# Side chain choices for a minibinder against ribosome hibernation promoting factor

An exposed strand edge poses two chemical problems for a binder. Its backbone needs hydrogen bond partners in the correct register, while the hydrophobic side chains beside it need cover that does not bury nearby charges unpaired. The target here, ribosome hibernation promoting factor from Bacteria candidate phyla, presents such an edge. A 67-residue minibinder meets it with one strand and lays two helices over the adjoining surface.

Target sequence: MDVIISTRGLTISKTYKDALTQKIHKLTRLLPTLIEAKIVLSKEKHRRTAALTLVGKRRNLRSEETAEDLAVAVDQAIAALTRQVRETKDRVRNHSKGRRTAPEAAAPAAAAAPAPGSDGDLVVRQVSAKPMSVEEAVEQFQLRRDPFLVFTNAGTDSVNVLYRRKGGGLGLIEPVP

Starting binder sequence: SAEARRQRALRAIRERLLDASDWSQDKGLISARQARELERRAEETLRIWYVGLGRGYRPRFIDAGNQ

In silico complex, binder last:
Amino acid sequence: MDVIISTRGLTISKTYKDALTQKIHKLTRLLPTLIEAKIVLSKEKHRRTAALTLVGKRRNLRSEETAEDLAVAVDQAIAALTRQVRETKDRVRNHSKGRRTAPEAAAPAAAAAPAPGSDGDLVVRQVSAKPMSVEEAVEQFQLRRDPFLVFTNAGTDSVNVLYRRKGGGLGLIEPVP
Amino acid sequence: SAEARRQRALRAIRERLLDASDWSQDKGLISARQARELERRAEETLRIWYVGLGRGYRPRFIDAGNQ
């Protein structure tokens, strides 16, 4: 899939461009038929607009969001596309899942509380200095919100990984000879 | 080939870690910045696994916790 990023009236760092490209690639997991993504980032006075077009085999999806902060406009535009994708899938396949998960409301609420700032230091205990058993790792992992945990298994002295499975439950990856 | 099998194993590991991170971000449990940091951590984890896979180890995927 090709990602084309254009800017008008602003410049973005290579780091931000790379991060944005990675966010767009995550959408290919929801829509594996995507051919191309076109992103137009523009600035007008105090407004930043992110216009995203996802080109697929059968249809294009588009969102456009405006905010004072470019990153906010981009995140909102991606969330809008994600919602469009999920609404299309829900209309076709899911009539029984009617849960009231409102990710757009929850996500904006998280963004609406910027005063404490992001906990940018998610120094998730990805690797403990002390080896632990799988049972110890599960206990610590269940007390936290990390998506995965890398630890040294005390019984095998090898690196294991715990991760959260979609729909609940935990997965373990262990090396075997 | 042995390298092709190693790359399939790495891909399977990568997808599980990234899916967990994406799902956690979608649920509002982590921010986009935290998800990017975890993607870097996932690549570090894959480097460790690449070495182990070259020594003949294979990944085993197990349901942990509630069955």

All structures and binding outcomes described here are computed predictions, not measurements. Each round ranks a variant against the parent sequence, meaning the best design up to that point. Substitutions always refer to the binder.

## Round 1: R16L

Leucine replaces Arg16, which reaches from the binder's first helix to hydrogen bond with target Tyr163 and lie against it. The variant underperforms severely in silico, and the parent sequence is kept.

No reliable complex is predicted, so there are no new contacts to read. Leucine is shorter than arginine and its side chain cannot donate a hydrogen bond, which suggests that reach and polarity matter here.

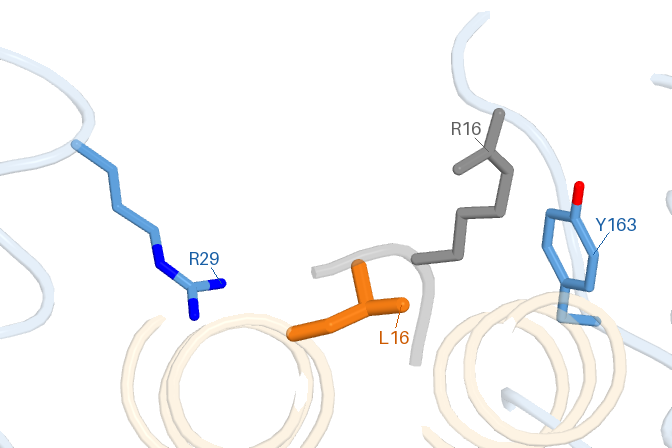
R16L laid onto the parent pose near target Arg29 and Tyr163, with the old side chain gray, the new one orange and target residues blue. The close-ups each come from a single predicted structure, whose polar contacts are dashed; the description keeps to bonds found in a majority of the models.

## Round 2: L18F+R58K+I62V

Binder Leu18, in the first helix, has no persistent target contact. On the binder strand, Arg58 pairs its backbone with target Val176, while Ile62 pairs with target Leu172 and rests against both Leu172 and Glu174. In silico the variant ranks about level with the parent sequence and is not adopted.

The pose shifts, but Lys58 and Val62 preserve the backbone pairing. Val62 loses the side chain packing, and Phe18 finds no steady partner. The pairing seems to tolerate conservative changes, as expected of main chain hydrogen bonds.

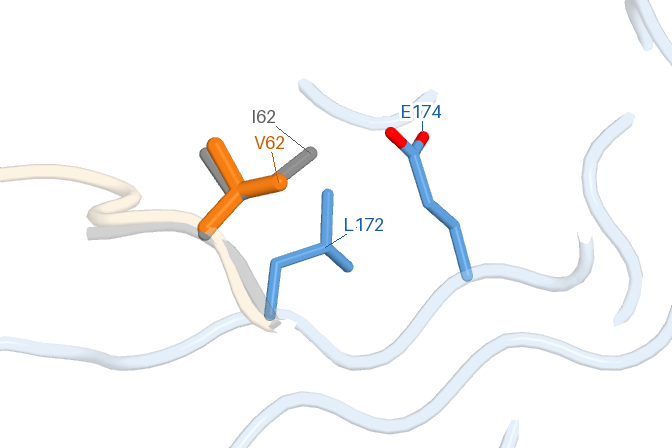
I62V beside target Leu172 and Glu174, with the old binder laid onto the new pose.

## Round 3: K27N

Lys27 ends the binder's first helix and makes no lasting contact with the target. With asparagine there, the design outperforms the parent sequence in silico, and K27N is carried forward.

In a shifted pose, Asn27 hydrogen bonds to the backbone of target Thr11 and Ser13 and to the Ser13 side chain, and it nestles against Ile12 and Ser13. Binder Asp22 gains salt bridges to target Lys43 and Arg48, and binder Ala20 meets target Arg164. A short amide that both donates and accepts hydrogen bonds probably suits this target loop better than a long, mobile lysine.

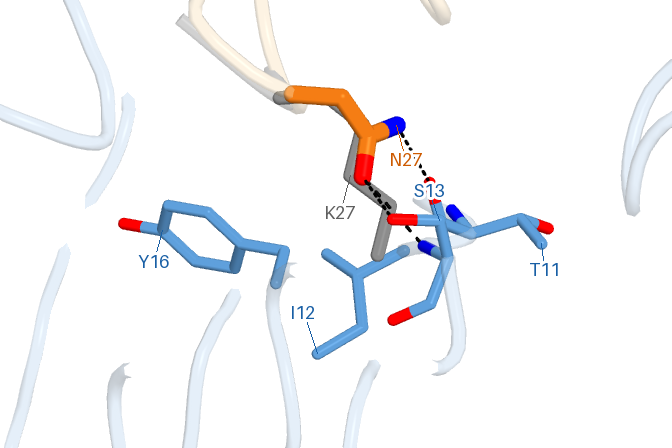
K27N with target Thr11, Ile12, Ser13 and Tyr16, the old binder laid onto the new pose.

## Round 4: D63Q

Asp63, on the binder strand, forms a salt bridge with target Arg165. Exchanging it for neutral glutamine leaves the computed ranking essentially unchanged, so aspartate stays.

Gln63 lies against Arg165 without the charge pairing. Elsewhere, binder Gln25 hydrogen bonds to target Arg48 and binder Ala32 touches target Glu68, while binder Arg58 loses its packing with target Val176. Either the salt bridge contributes little or these changes offset its loss.

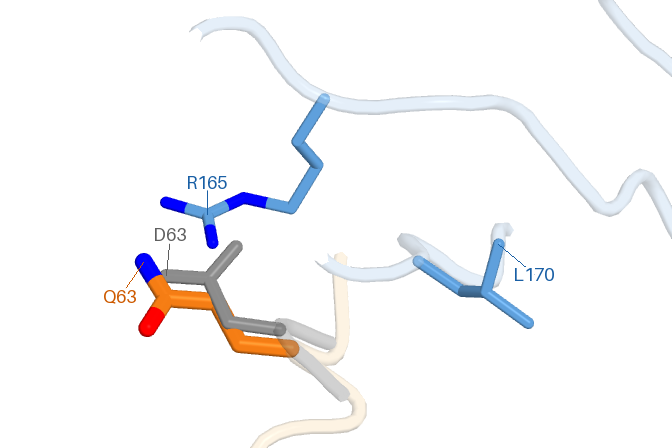
D63Q with target Arg165 and Leu170.

## Round 5: A20Y

Tyrosine takes the place of Ala20, whose methyl group in the first helix sits against target Pro147 and Arg164. This design underperforms by a wide margin in silico and is set aside.

The prediction gives no dependable pose. A likely explanation is that the helix approaches the target too closely here to admit an aromatic ring.

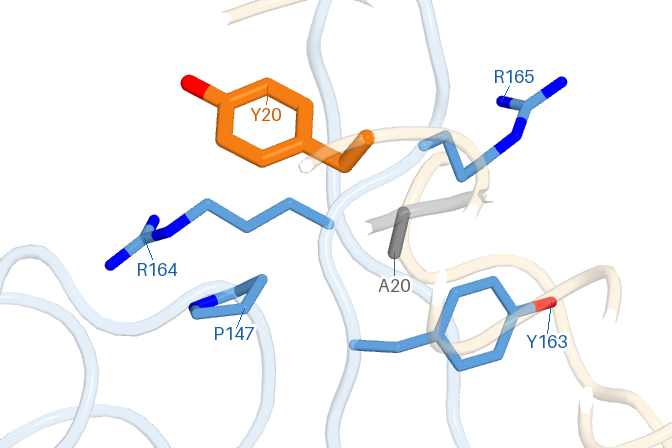
A20Y with target Pro147, Tyr163, Arg164 and Arg165.

## Round 6: I13V

Ile13, in the binder's first helix, contacts target Ile173, and valine shortens it by one carbon. The two designs perform comparably in silico, and the parent sequence stands.

Val13 still reaches Ile173, so a smaller branched side chain appears sufficient. Binder Asp22 loses its salt bridge to target Arg48, and binder Asn27 its packing with target Ser13, at no evident cost.

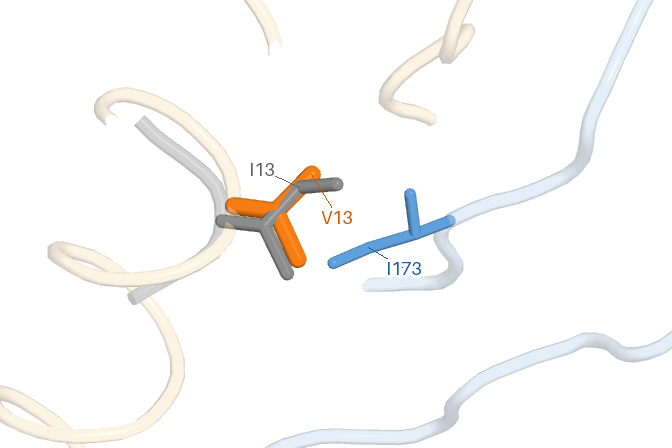
I13V with target Ile173.

## Round 7: I13Y+L17Y+R58H

Binder Ile13 and Leu17 cover target Ile173 and Phe148, respectively, while binder Arg58 pairs with and leans on target Val176. The triple substitution heavily underperforms in silico and is dropped.

No trustworthy binding geometry emerges. Two tyrosines may overcrowd the hydrophobic face of the first helix, but their effects cannot be separated from each other or from that of His58.

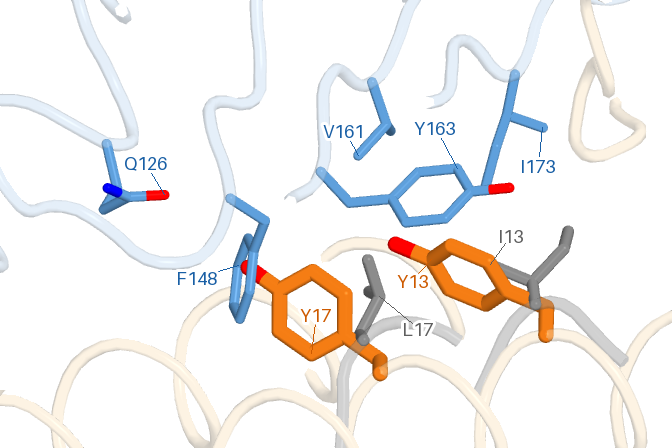
I13Y and L17Y laid onto the parent pose, with target Gln126, Phe148, Val161, Tyr163 and Ile173.

## Round 8: L17F+D19Y+R60N

In the binder's first helix, Leu17 touches target Phe148 and Asp19 touches target Lys166. Binder Arg60 engages target Glu174 through backbone pairing, packing and a salt bridge. In silico, the combination greatly underperforms the parent sequence, which is retained.

The complex cannot be placed with confidence. Both variants with a ring at position 17 fare badly, hinting at crowding, though neither isolates that change. Losing the charge of Arg60 or adding bulk at position 19 could also be responsible.

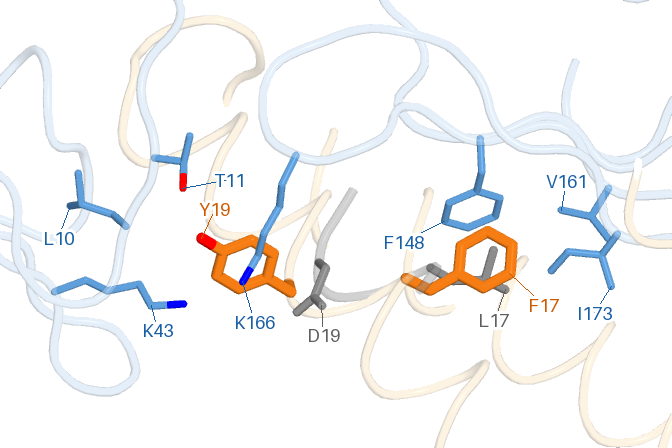
L17F and D19Y laid onto the parent pose, with target Leu10, Thr11, Lys43, Phe148, Val161, Lys166 and Ile173.

## Round 9: L38N

Leu38 projects from the binder's second helix onto target Leu122, Pro147 and Phe148. The asparagine variant outperforms in silico and becomes the parent sequence.

Asn38 keeps only the Pro147 contact. Farther away, binder Trp23 meets target Arg164, binder Asp26 forms a salt bridge with target Lys43, and binder Ala32 reaches target Glu68. Binder Asp22 gives up its bridge to target Arg48, and binder Asn27 its packing with target Ser13. The local contacts do not explain the gain, although a smaller, polar residue may let the helices settle differently.

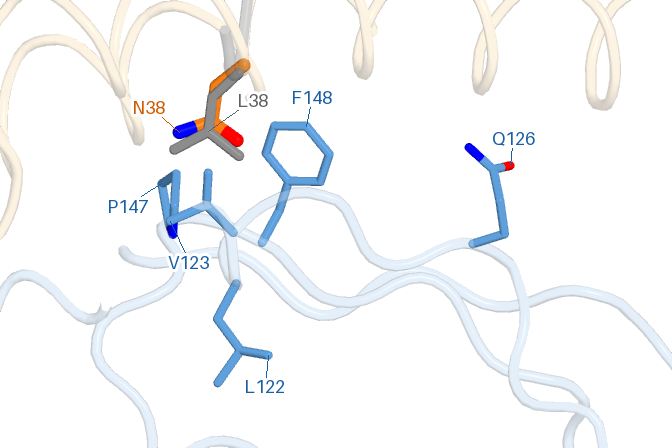
L38N with target Leu122, Val123, Gln126, Pro147 and Phe148.

## Round 10: A64L

Ala64, near the end of the binder strand, pairs its backbone with target Leu170. Leucine at this position outperforms alanine in silico, so A64L joins the parent sequence.

Leu64 keeps the pairing and adds side chain contact with target Leu170 and Leu172. Its binder neighbors engage as well: Asp63 lies against target Arg165, Asn66 hydrogen bonds to the backbone of target Gly169, and Gln67 touches target Val138. The larger side chain plausibly buries hydrophobic surface that alanine leaves open.

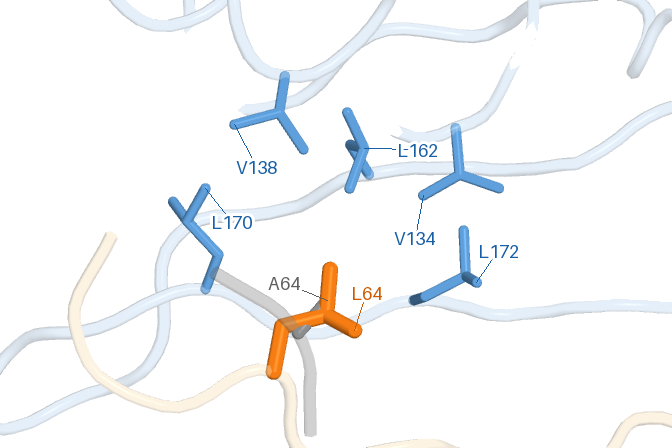
A64L with target Val134, Val138, Leu162, Leu170 and Leu172.

## Round 11: Y57E

Glutamate replaces Tyr57, a binder loop residue spread across target Pro175, Val176 and Pro177. The result in silico is a near tie, and the substitution is not kept.

Glu57 touches only Pro175, and binder Arg41 loses its hydrogen bond to the backbone of target Phe148. The ring's broader coverage at this end of the interface seems dispensable.

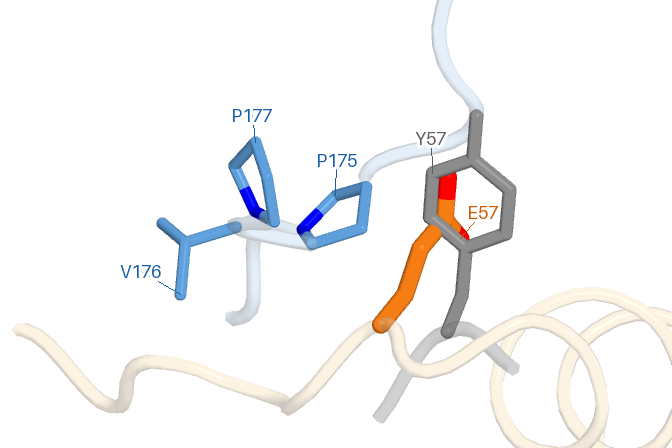
Y57E with target Pro175, Val176 and Pro177.

## Round 12: R16M+G28I+L64G

Binder Arg16 hydrogen bonds to and rests on target Tyr163, and the backbone of binder loop residue Gly28 bonds to target Arg145. Binder Leu64 pairs with target Leu170 and covers it and Leu172. Changed at all three sites, the design sharply underperforms in silico and goes no further.

No convincing pose is found. The loss of Arg16 could suffice, given round 1. Isoleucine may also strain a loop built around glycine, while glycine at position 64 removes a side chain and could loosen the strand.

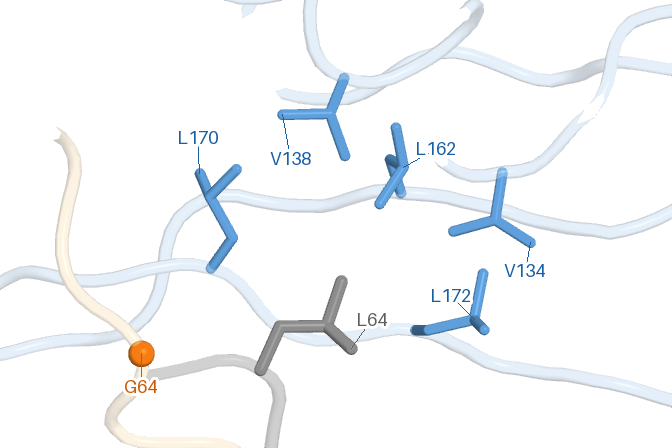
L64G laid onto the parent pose, with target Val134, Val138, Leu162, Leu170 and Leu172.

## Round 13: P59K

Pro59, early in the binder strand, only grazes target Ile173 and Glu174. The lysine variant underperforms in silico, so proline remains.

Lys59 just brushes Glu174. Binder Tyr57 loses contact with target Val176, while binder Gln34 gains contact with target Pro116. Since proline makes so little direct contact, its value may lie in restraining the backbone where the strand begins.

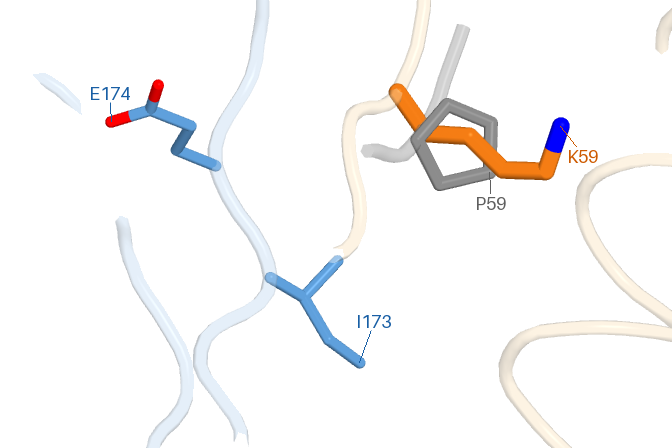
P59K with target Ile173 and Glu174.

## Round 14: R41Y

Arg41, in the binder's second helix, lies along target Phe148 and hydrogen bonds to its backbone. Tyrosine makes no appreciable difference in silico and is not carried forward.

Tyr41 preserves the packing without the hydrogen bond, and binder Trp23 and Ser24 pick up target Gly167 and Pro147, respectively. As in round 11, that bond appears to be optional.

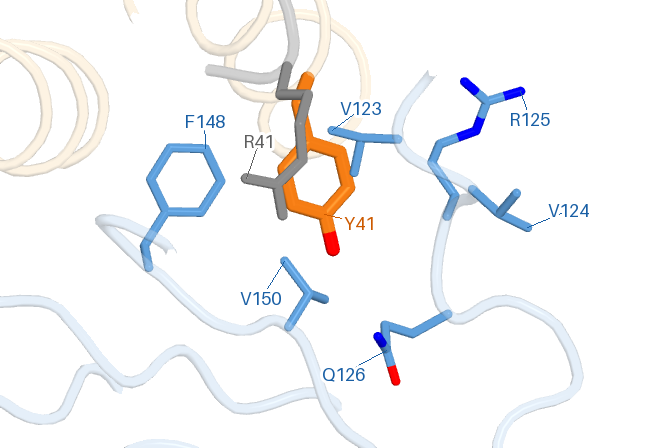
R41Y with target Val123, Val124, Arg125, Gln126, Phe148 and Val150.

## Round 15: S21I+S31N+Y57F

Ser21, in the binder's first helix, touches target Pro147. In the binder loops, Ser31 skims target Asp69 and Tyr57 covers target Pro175 through Pro177. Together the substitutions outperform the parent sequence in silico, and all three are adopted.

Ile21 spans target Pro147 and Phe148, Asn31 makes only glancing contact with target Asp69 and Pro114, and Phe57 keeps the tyrosine's partners. Binder Ser24 now meets target Pro147, and binder Leu29 meets target Arg145 and Arg164. Added hydrophobic cover from Ile21 is a plausible cause, but no variant tests it alone.

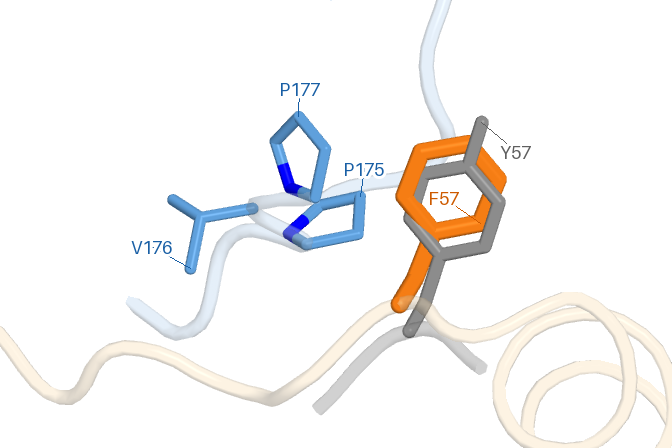
Y57F with target Pro175, Val176 and Pro177.

## Round 16: D19V

Valine replaces Asp19, which sits in the first helix against target Lys166. The variant roughly matches the parent sequence in silico and does not displace it.

Val19 hardly reaches Lys166, while binder Trp23 gains contact with target Gly167. A negative charge seems unnecessary here despite the nearby lysine.

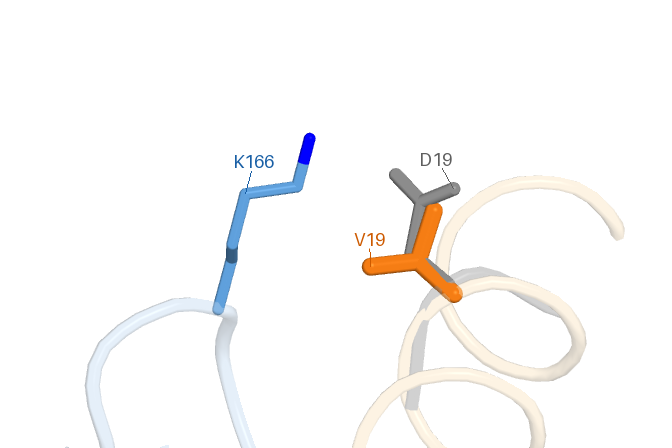
D19V with target Lys166.

## The resulting design

The best design overall comes from round 15 and carries S21I+K27N+S31N+L38N+Y57F+A64L. It far outperforms the starting sequence in silico, and its interface is predicted with confidence.

Final binder sequence: SAEARRQRALRAIRERLLDAIDWSQDNGLINARQARENERRAEETLRIWYVGLGRGFRPRFIDLGNQ

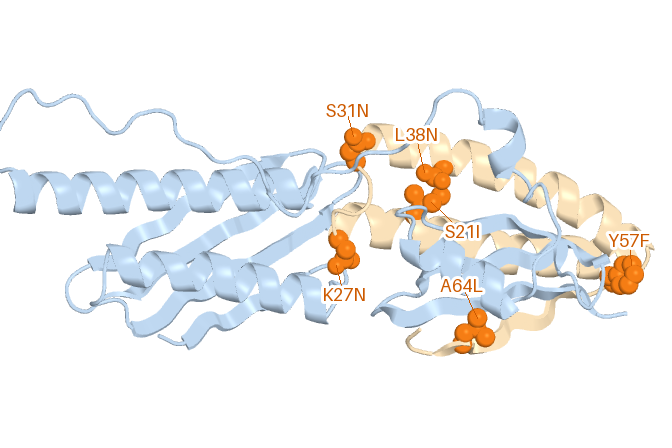
The whole final complex, with the target pale blue, the binder pale orange and side chains that differ from the start as orange spheres.

## What this target asks of a binder

The predictions favor a binder strand that pairs with target Leu170, Leu172, Glu174 and Val176 through positions 64, 62, 60 and 58. Leucine is preferred to alanine at 64, where it covers the target's leucines, and proline is preferred to lysine at 59.

On the first helix, they favor arginine at 16 for target Tyr163, a small residue at 20, and asparagine at 27 for the target loop from Thr11 to Ser13. Aliphatic side chains at binder positions 13, 17 and 21 cover target Ile173, Phe148 and Pro147, although the evidence for 17 and 21 comes only from combined substitutions. On the second helix, asparagine ranks above leucine at 38, so more hydrophobic contact does not always improve predicted binding.

Binder positions 19, 41, 57 and 63 each tolerate a change of chemistry. The changes to avoid, as computed, are a hydrophobic replacement for Arg16, a bulky ring at 20, lysine at 59 and, less certainly, aromatic residues at 13 and 17.